Scientist: An aspartate lies on a strand at this site, paired with a binder arginine. The target is an NADPH-dependent FMN reductase from Parachlamydiales: MNSKPLIILGSSRKDGHTAKAIDTITGTSPLPFVDLSSLNMTYFDYDFENRADDFIPLMEKVVEHNPLILATPVYWYTMSAVMKTFLDRWSDLLTFRKDLGKKLKGKDLYLITSFGTSMPKGFEEPFIQTADYMGMHFRGCFYFYSGKDPDLMKENERRVKEFKALLKKNGVLSS

The starting minibinder is: QGPNWSNVDFSDPEFQAAQRQARAALDEAFEEGDPELPQQIRSLSIEDFIAIAKTTTTYEEYKEALRRLQ

Here is the predicted structure of the unmutated complex.
């Protein structure tokens, strides 16, 4: 079965480190991506008054893709604000657009992140539980070190190799 | 016309190039302290998002093209 991967990028406009993390994985096999910074998308609204913003039209196309690869820096030990906003809006897919929420069932979810100091504790857990709740399969996370410690920078090579092997095993990247 | 993400093709090279140019513009707007450019980008239809990227090269050209759509 041919995969149709999509990278969903929710990163700070300034640091570029998450884009670098993506490039180390895909540089010889580019994958399509959507940059959440270009969307007119606001935080979740219990009265659904933002239902006409870009979130729902985007998700109508996103659900045509499998796997989904979420790419976010580590900010304050967790995902970026824009990525958190995006995931909070998945509540729309459980309420007035359940038809889209059902289309996430069975998809694979991967995570790409960048960190500049130390490995974040528990970083994957919100993504694992979100995937489980939506009927998706969380497959793993690439941790890209973006700091200045040369020993930690060398560890990126091992992490790149392992994550590429995981993606190849699952048919996301070609061998 | 507002954004129409329901027609987007994520594999379209012109769309991908437009996203890279918009990200570069957002970075420049942040450095200059321009609070209006991010909203101008987010208000574009997918067609205009792509068309501006195809017809502009520099940040100043990009800003001018956005202003003309106001």
């Amino acid at each position: 079965m041919n995969s149709k991967p999509l990278i969903i990028l929710g990163s700070s406009r300034k640091d570029g480190h998450t884009a670098k993390a993506i490039d180390t994985i895909t540089g010889t096999s580019p994958l399509p991506f959507v940059d959440l910074s270009s969307l007119n998308m606001t935080y979740f609204d219990y009265d659904f008054e933002n239902r006409a913003d870009d979130f729902i039209p985007l998700m109508e196309k996103v659900v045509e893709h499998n796997p989904l690869i979420l790419a976010t820096p580590v900010y304050w030990y967790t995902m970026s604000a824009v990525m958190k906003t995006f995931l909070d809006r998945w509540s729309d897919l459980l309420t007035f657009r359940k038809d889209l929420g059902k289309k996430l069932k069975g998809k694979d979810l991967y995570l790409i992140t960048s960190f500049g100091t130390s490995m974040p504790k528990g970083f994957e857990e919100p993504f694992i539980q979100t995937a489980d709740y939506m009927g998706m399969h969380f497959r793993g996370c690439f941790y890209f070190y973006s700091g200045k410690d040369p020993d930690l920078m060398k560890e990126n090579e091992r992490r790149v190799k392992e994550f590429k092997a995981l993606l190849k095993k699952n048919g996301v990247l070609s061998s | 016309q507002g954004p129409n993400w329901s027609n987007v093709d994520f594999s379209d090279p012109e769309f991908q190039a437009a996203q890279r140019q918009a990200r570069a513009a957002l970075d420049e707007a942040f450095e200059e302290g321009d609070p209006e450019l991010p909203q101008q980008i987010r208000s574009l239809s997918i067609e205009d998002f792509i068309a501006i990227a195809k017809t502009t090269t520099t940040y100043e050209e990009y800003k001018e093209a956005l202003r003309r759509l106001q």

Colleague: Every structure and binding outcome we discuss is computed, not measured. Mutated residues are the binder's, their partners are the target's, and the parent is the best design so far.

Scientist: Trp5 rests against the target's Val34, Leu39, Asp54, Pro57 and Leu58, hydrogen bonding to Asp54. Is tryptophan 5 to glutamine an improvement or a regression?

Colleague: A large predicted regression, with no reliable placement. A polar side chain probably covers this mostly hydrophobic patch poorly.

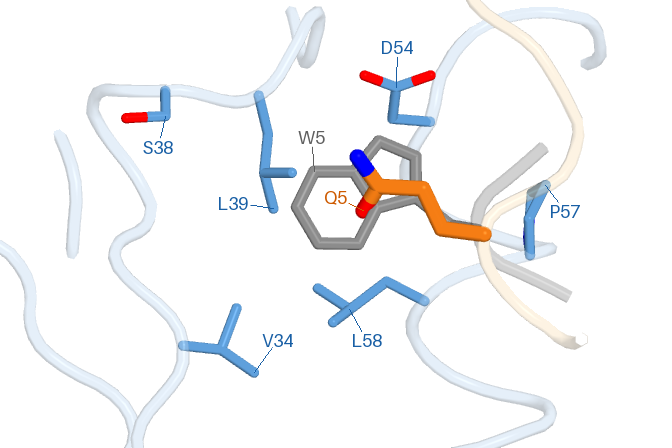
Tryptophan 5 to glutamine near target Leu39, Pro57 and Leu58, with old side chain gray, new orange and target blue. Dashes in these pictures mark polar contacts in a single prediction; some don't hold up in repeat predictions, and the text doesn't count them.

Scientist: Would tryptophan 5 to methionine, on that same patch, bind weaker or stronger?

Colleague: Much weaker, by prediction, again without a dependable pose. Hydrophobicity alone seems insufficient; a broad ring may matter.

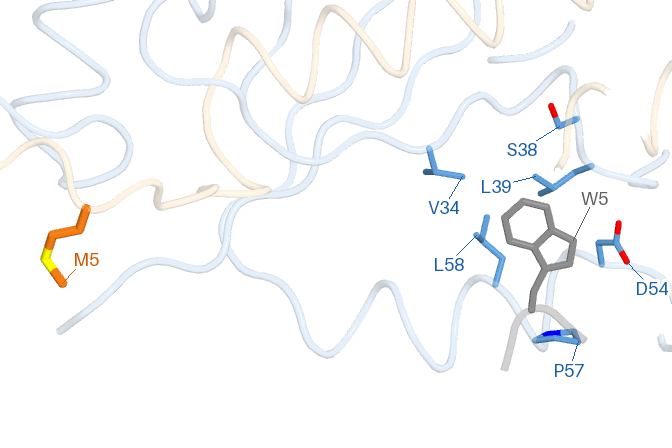
Tryptophan 5 to methionine near target Val34, Leu39 and Leu58.

Scientist: Leu26 touches the target's Arg13 and Ser37. Does leucine 26 to lysine bind less or more avidly?

Colleague: More avidly, in the models, so it becomes the parent. Lys26 keeps Arg13, hydrogen bonds to Ser37 and forms a salt bridge with Asp35, that strand aspartate. Its charge plausibly suits this polar spot.

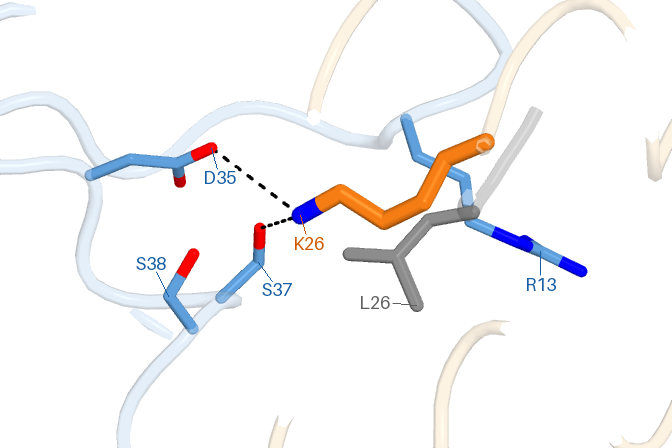
Leucine 26 to lysine near target Arg13, Asp35 and Ser37.

Scientist: Take valine 8 to phenylalanine, phenylalanine 10 to serine, lysine 26 to arginine and aspartate 27 to glycine. Val8 touches Lys61, Lys26 pairs with Asp35, and Asp27 grazes Arg13 and Lys14. Phe10 nestles among Leu6, Val34, Leu58, Lys61, Val62 and His65. Improvement or regression?

Colleague: A large computed regression, with no trustworthy pose. Losing Phe10's ring is a suspect, but the mutations cannot be separated.

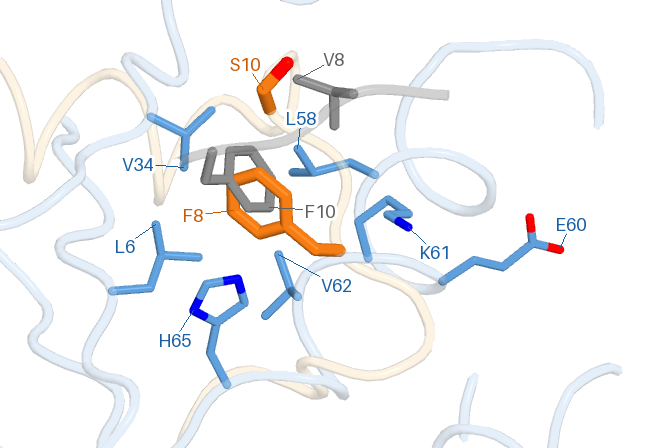
Phenylalanine 10 to serine and valine 8 to phenylalanine near target Leu58, Lys61 and Val62.

Scientist: Ile41 has no consistent target contact. Would isoleucine 41 to lysine bind weaker or stronger?

Colleague: Far weaker is the prediction, and placement is uncertain. Contacts don't explain it; perhaps isoleucine supports the binder's fold.

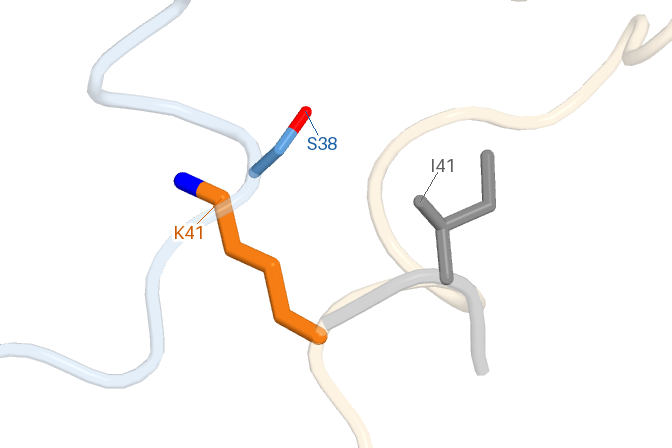
Isoleucine 41 to lysine near target Ser38.

Scientist: Phenylalanine 10 to glutamate changes the ring lying on Leu6, Leu58 and Val62. Less or more avid?

Colleague: Far less avid, as modelled, with no convincing pose. Burying a carboxylate among hydrophobic residues is probably costly.

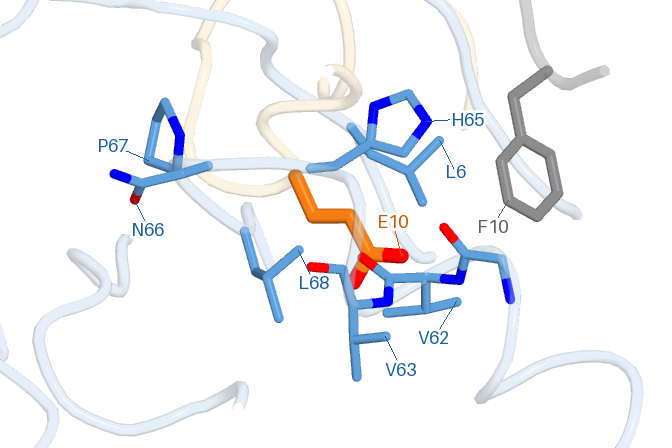
Phenylalanine 10 to glutamate near target Leu6, Val62 and His65.

Scientist: Consider proline 3 to lysine, tryptophan 5 to tyrosine, phenylalanine 30 to tryptophan and proline 38 to alanine. Pro3 brushes Asp54, Trp5 covers its patch, Phe30 touches Lys14, and Pro38 touches Arg13. Improvement or regression?

Colleague: A predicted improvement, and all four carry forward. Lys3 hydrogen bonds to Ser38's backbone and, through its own backbone, to Asp54. Tyr5 covers Leu39, Asp54, Pro57 and Leu58, while Trp30 and Ala38 make little contact here. The new bonds may help, though no mutation earns sole credit.

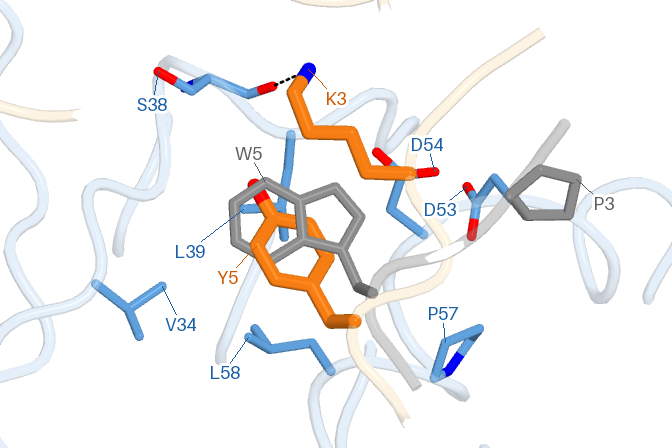
Tryptophan 5 to tyrosine and proline 3 to lysine near target Ser38, Asp54 and Pro57.

Scientist: Lys3 bonds to Ser38 and Asp54. Would lysine 3 to glutamate bind weaker or stronger?

Colleague: Much weaker, computationally, with no settled pose. The target's Asp54 may repel another acid.

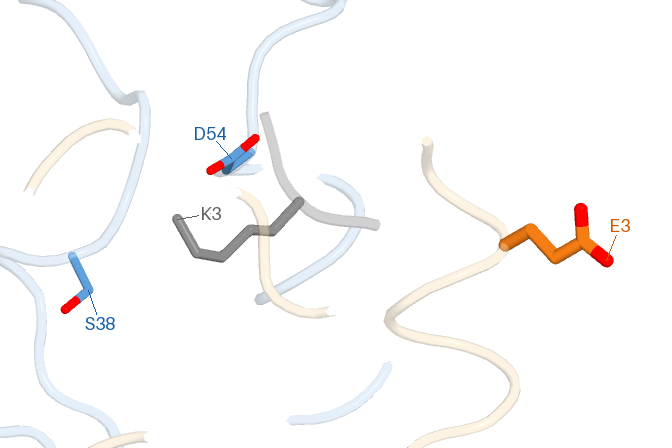
Lysine 3 to glutamate near target Ser38 and Asp54.

Scientist: Combine tyrosine 5 to tryptophan, serine 6 to aspartate, lysine 26 to leucine and aspartate 27 to arginine. Tyr5 covers Pro57, Ser6 shares a backbone hydrogen bond with it, Lys26 pairs with Asp35, and Asp27 bonds to Lys14's backbone. Less or more avid?

Colleague: Far less avid, by prediction. Trp5 misses Asp54, Asp6's backbone bonds to Lys61, Leu26 touches Arg13 and Ser38, and Arg27 leans on Lys14. Losing Lys26's salt bridge and Lys3's hydrogen bonds could both contribute.

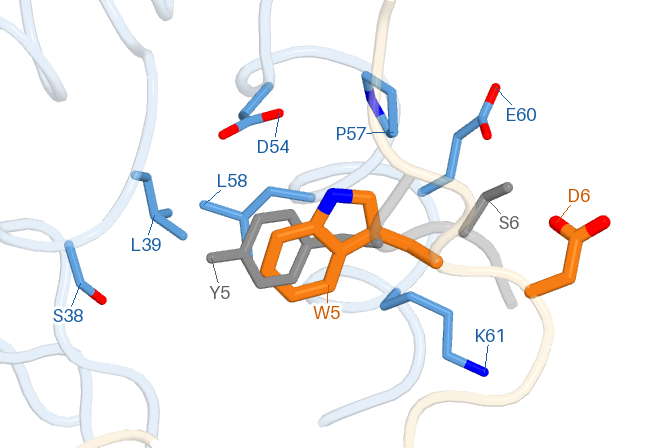
Tyrosine 5 to tryptophan and serine 6 to aspartate near target Pro57, Leu58 and Lys61.

Scientist: Ser6 has that backbone bond to Pro57. Is serine 6 to glycine an improvement or a regression?

Colleague: A modelled regression. Gly6 only skims Pro57 and Lys61; extra flexibility may loosen the loop.

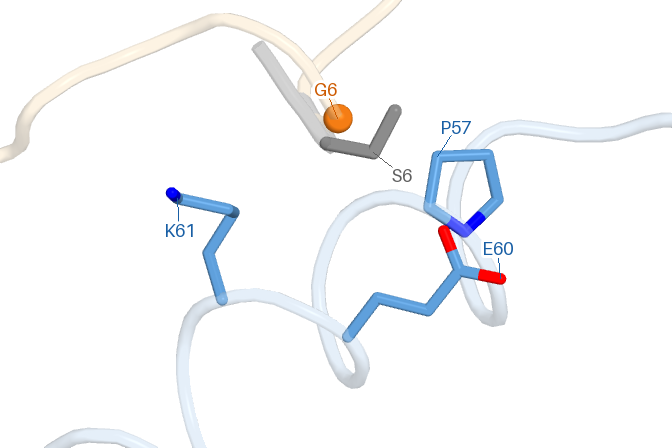
Serine 6 to glycine near target Pro57, Glu60 and Lys61.

Scientist: Lys26 reaches Asp35, Ser37 and Ser38. Would lysine 26 to asparagine bind weaker or stronger?

Colleague: Weaker, the predictions say. Asn26 holds no lasting contact, presumably being too short and uncharged.

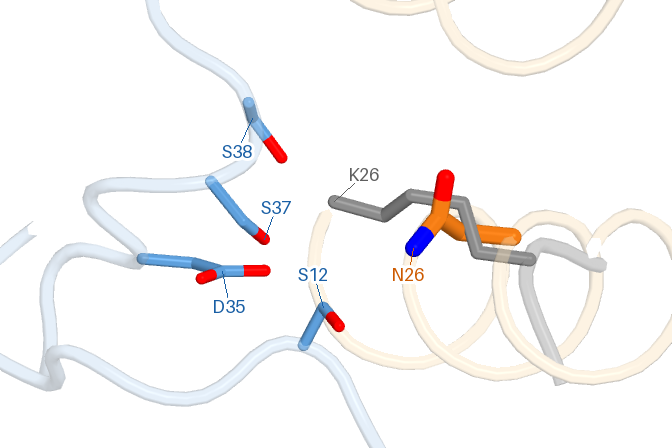
Lysine 26 to asparagine near target Asp35, Ser37 and Ser38.

Scientist: Ala22 just grazes the target's Ser38. Does alanine 22 to serine bind less or more avidly?

Colleague: More avidly, as computed, making it the parent. Ser22 only brushes Asp35 and Ser38. A hydroxyl might suit those polar neighbours, but contacts don't explain the gain.

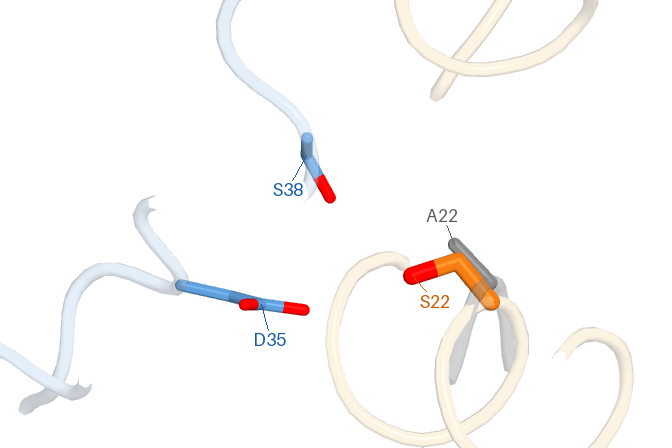
Alanine 22 to serine near target Asp35 and Ser38.

Scientist: In this parent, Lys3 still bonds to Ser38 and Asp54. Is lysine 3 to glutamate an improvement or a regression here?

Colleague: A large predicted regression. Glu3 finds no steady partner, and binder Ser6 trades Pro57 and Glu60 for Lys61. Repulsion may displace the loop.

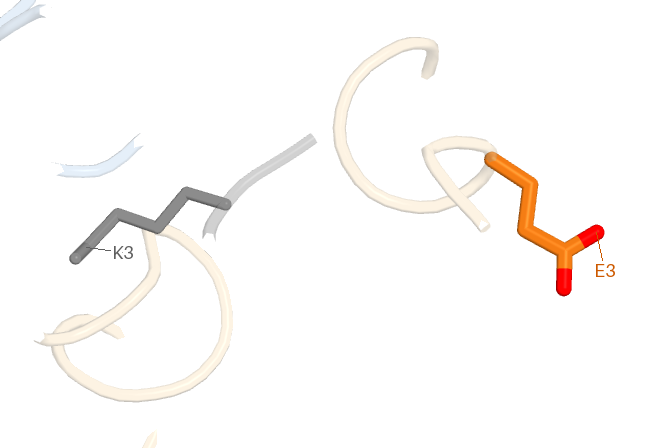
Lysine 3 to glutamate, with no target residue close enough to draw.

Scientist: Lys26 touches Arg13 and bonds to Asp35, Ser37 and Ser38. Would lysine 26 to arginine bind weaker or stronger?

Colleague: Weaker, in the models. Arg26 retains Asp35 and Ser37 but loses the others. Lys3 gains a salt bridge to Asp54, yet Tyr5 loses Leu39 and Asp54, and Ser6 its Pro57 hydrogen bond. The bulkier tip may shift the binder.

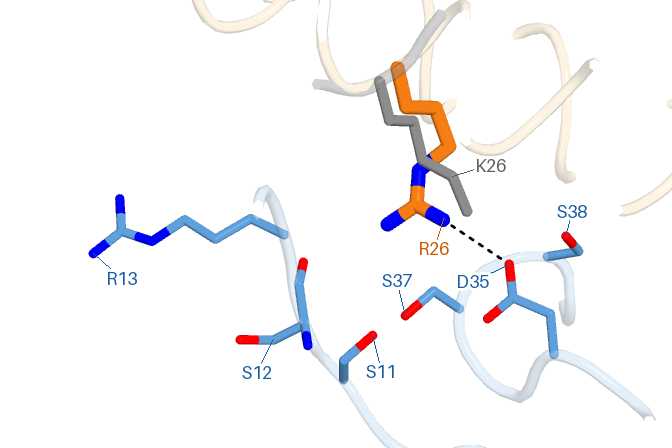
Lysine 26 to arginine near target Arg13, Asp35 and Ser37.

Scientist: Take serine 11 to aspartate, arginine 23 to glutamine, lysine 26 to isoleucine and isoleucine 41 to histidine. Binder Ser11 grazes Pro32 and Ile41 grazes Ser38, while Arg23 and Lys26 both pair with Asp35. Less or more avid?

Colleague: Far less avid, by prediction, with no reliable pose. Removing both of Asp35's positive partners is a plausible cause, though nothing isolates it.

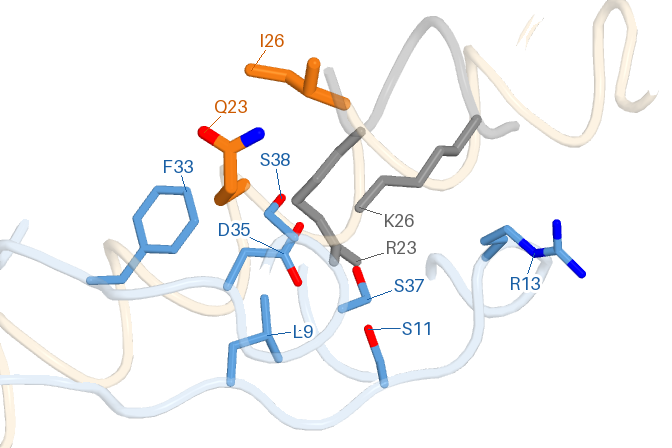
Arginine 23 to glutamine and lysine 26 to isoleucine near target Phe33, Asp35 and Ser37.

Scientist: Consider glutamine 1 to isoleucine, serine 6 to isoleucine, phenylalanine 10 to glutamate and arginine 23 to lysine. Gln1 brushes Asn40, Ser6 touches Pro57 and Glu60, Phe10 fills its hydrophobic site, and Arg23 meets Leu9, Ser11, Phe33 and Asp35. Improvement or regression?

Colleague: A large computed regression, without credible placement. Glu10 alone did similar damage earlier, so it may be enough.

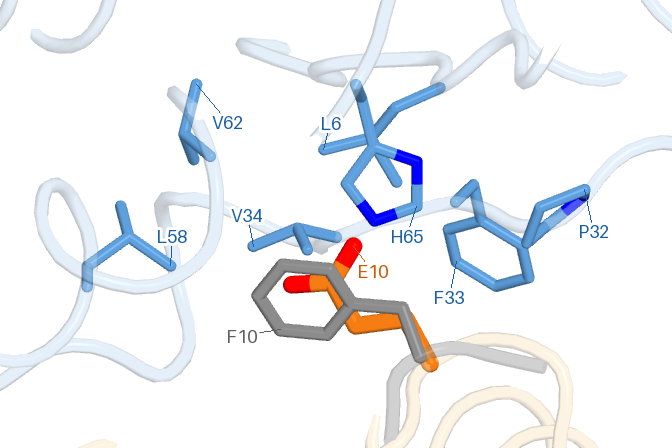
Phenylalanine 10 to glutamate near target Leu6, Val34 and Leu58.

Scientist: Which design is best overall?

Colleague: The Ser22 mutant, which also carries Lys3, Tyr5, Lys26, Trp30 and Ala38. It has a confidently modelled interface and is predicted to bind far better than the start: QGKNYSNVDFSDPEFQAAQRQSRAAKDEAWEEGDPELAQQIRSLSIEDFIAIAKTTTTYEEYKEALRRLQ

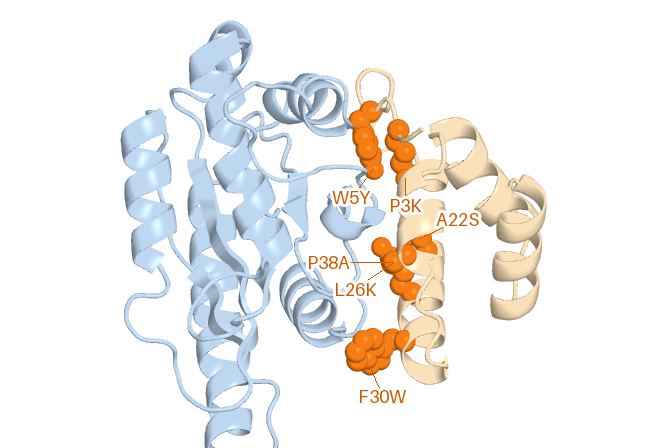
The final complex, target pale blue and binder pale orange, with side chains differing from the start as orange spheres.

Scientist: What does this target want from a binder?

Colleague: The predictions favor aromatic rings at binder positions 5 and 10: tyrosine over the target's Leu39, Pro57 and Leu58, and phenylalanine among Leu6, Val34 and Val62. They favor Arg23 and Lys26 around the target's Asp35, with lysine preferred to arginine at 26. Lys3 and Ser6 suit the binder's loop, and serine suits position 22. Binder Gln16 and Gln19 hydrogen bond to the target's backbone at Phe33, though neither is varied. They disfavor acids at 3 or 10, glutamine or methionine at 5, glycine at 6, uncharged residues at 26, and lysine at 41.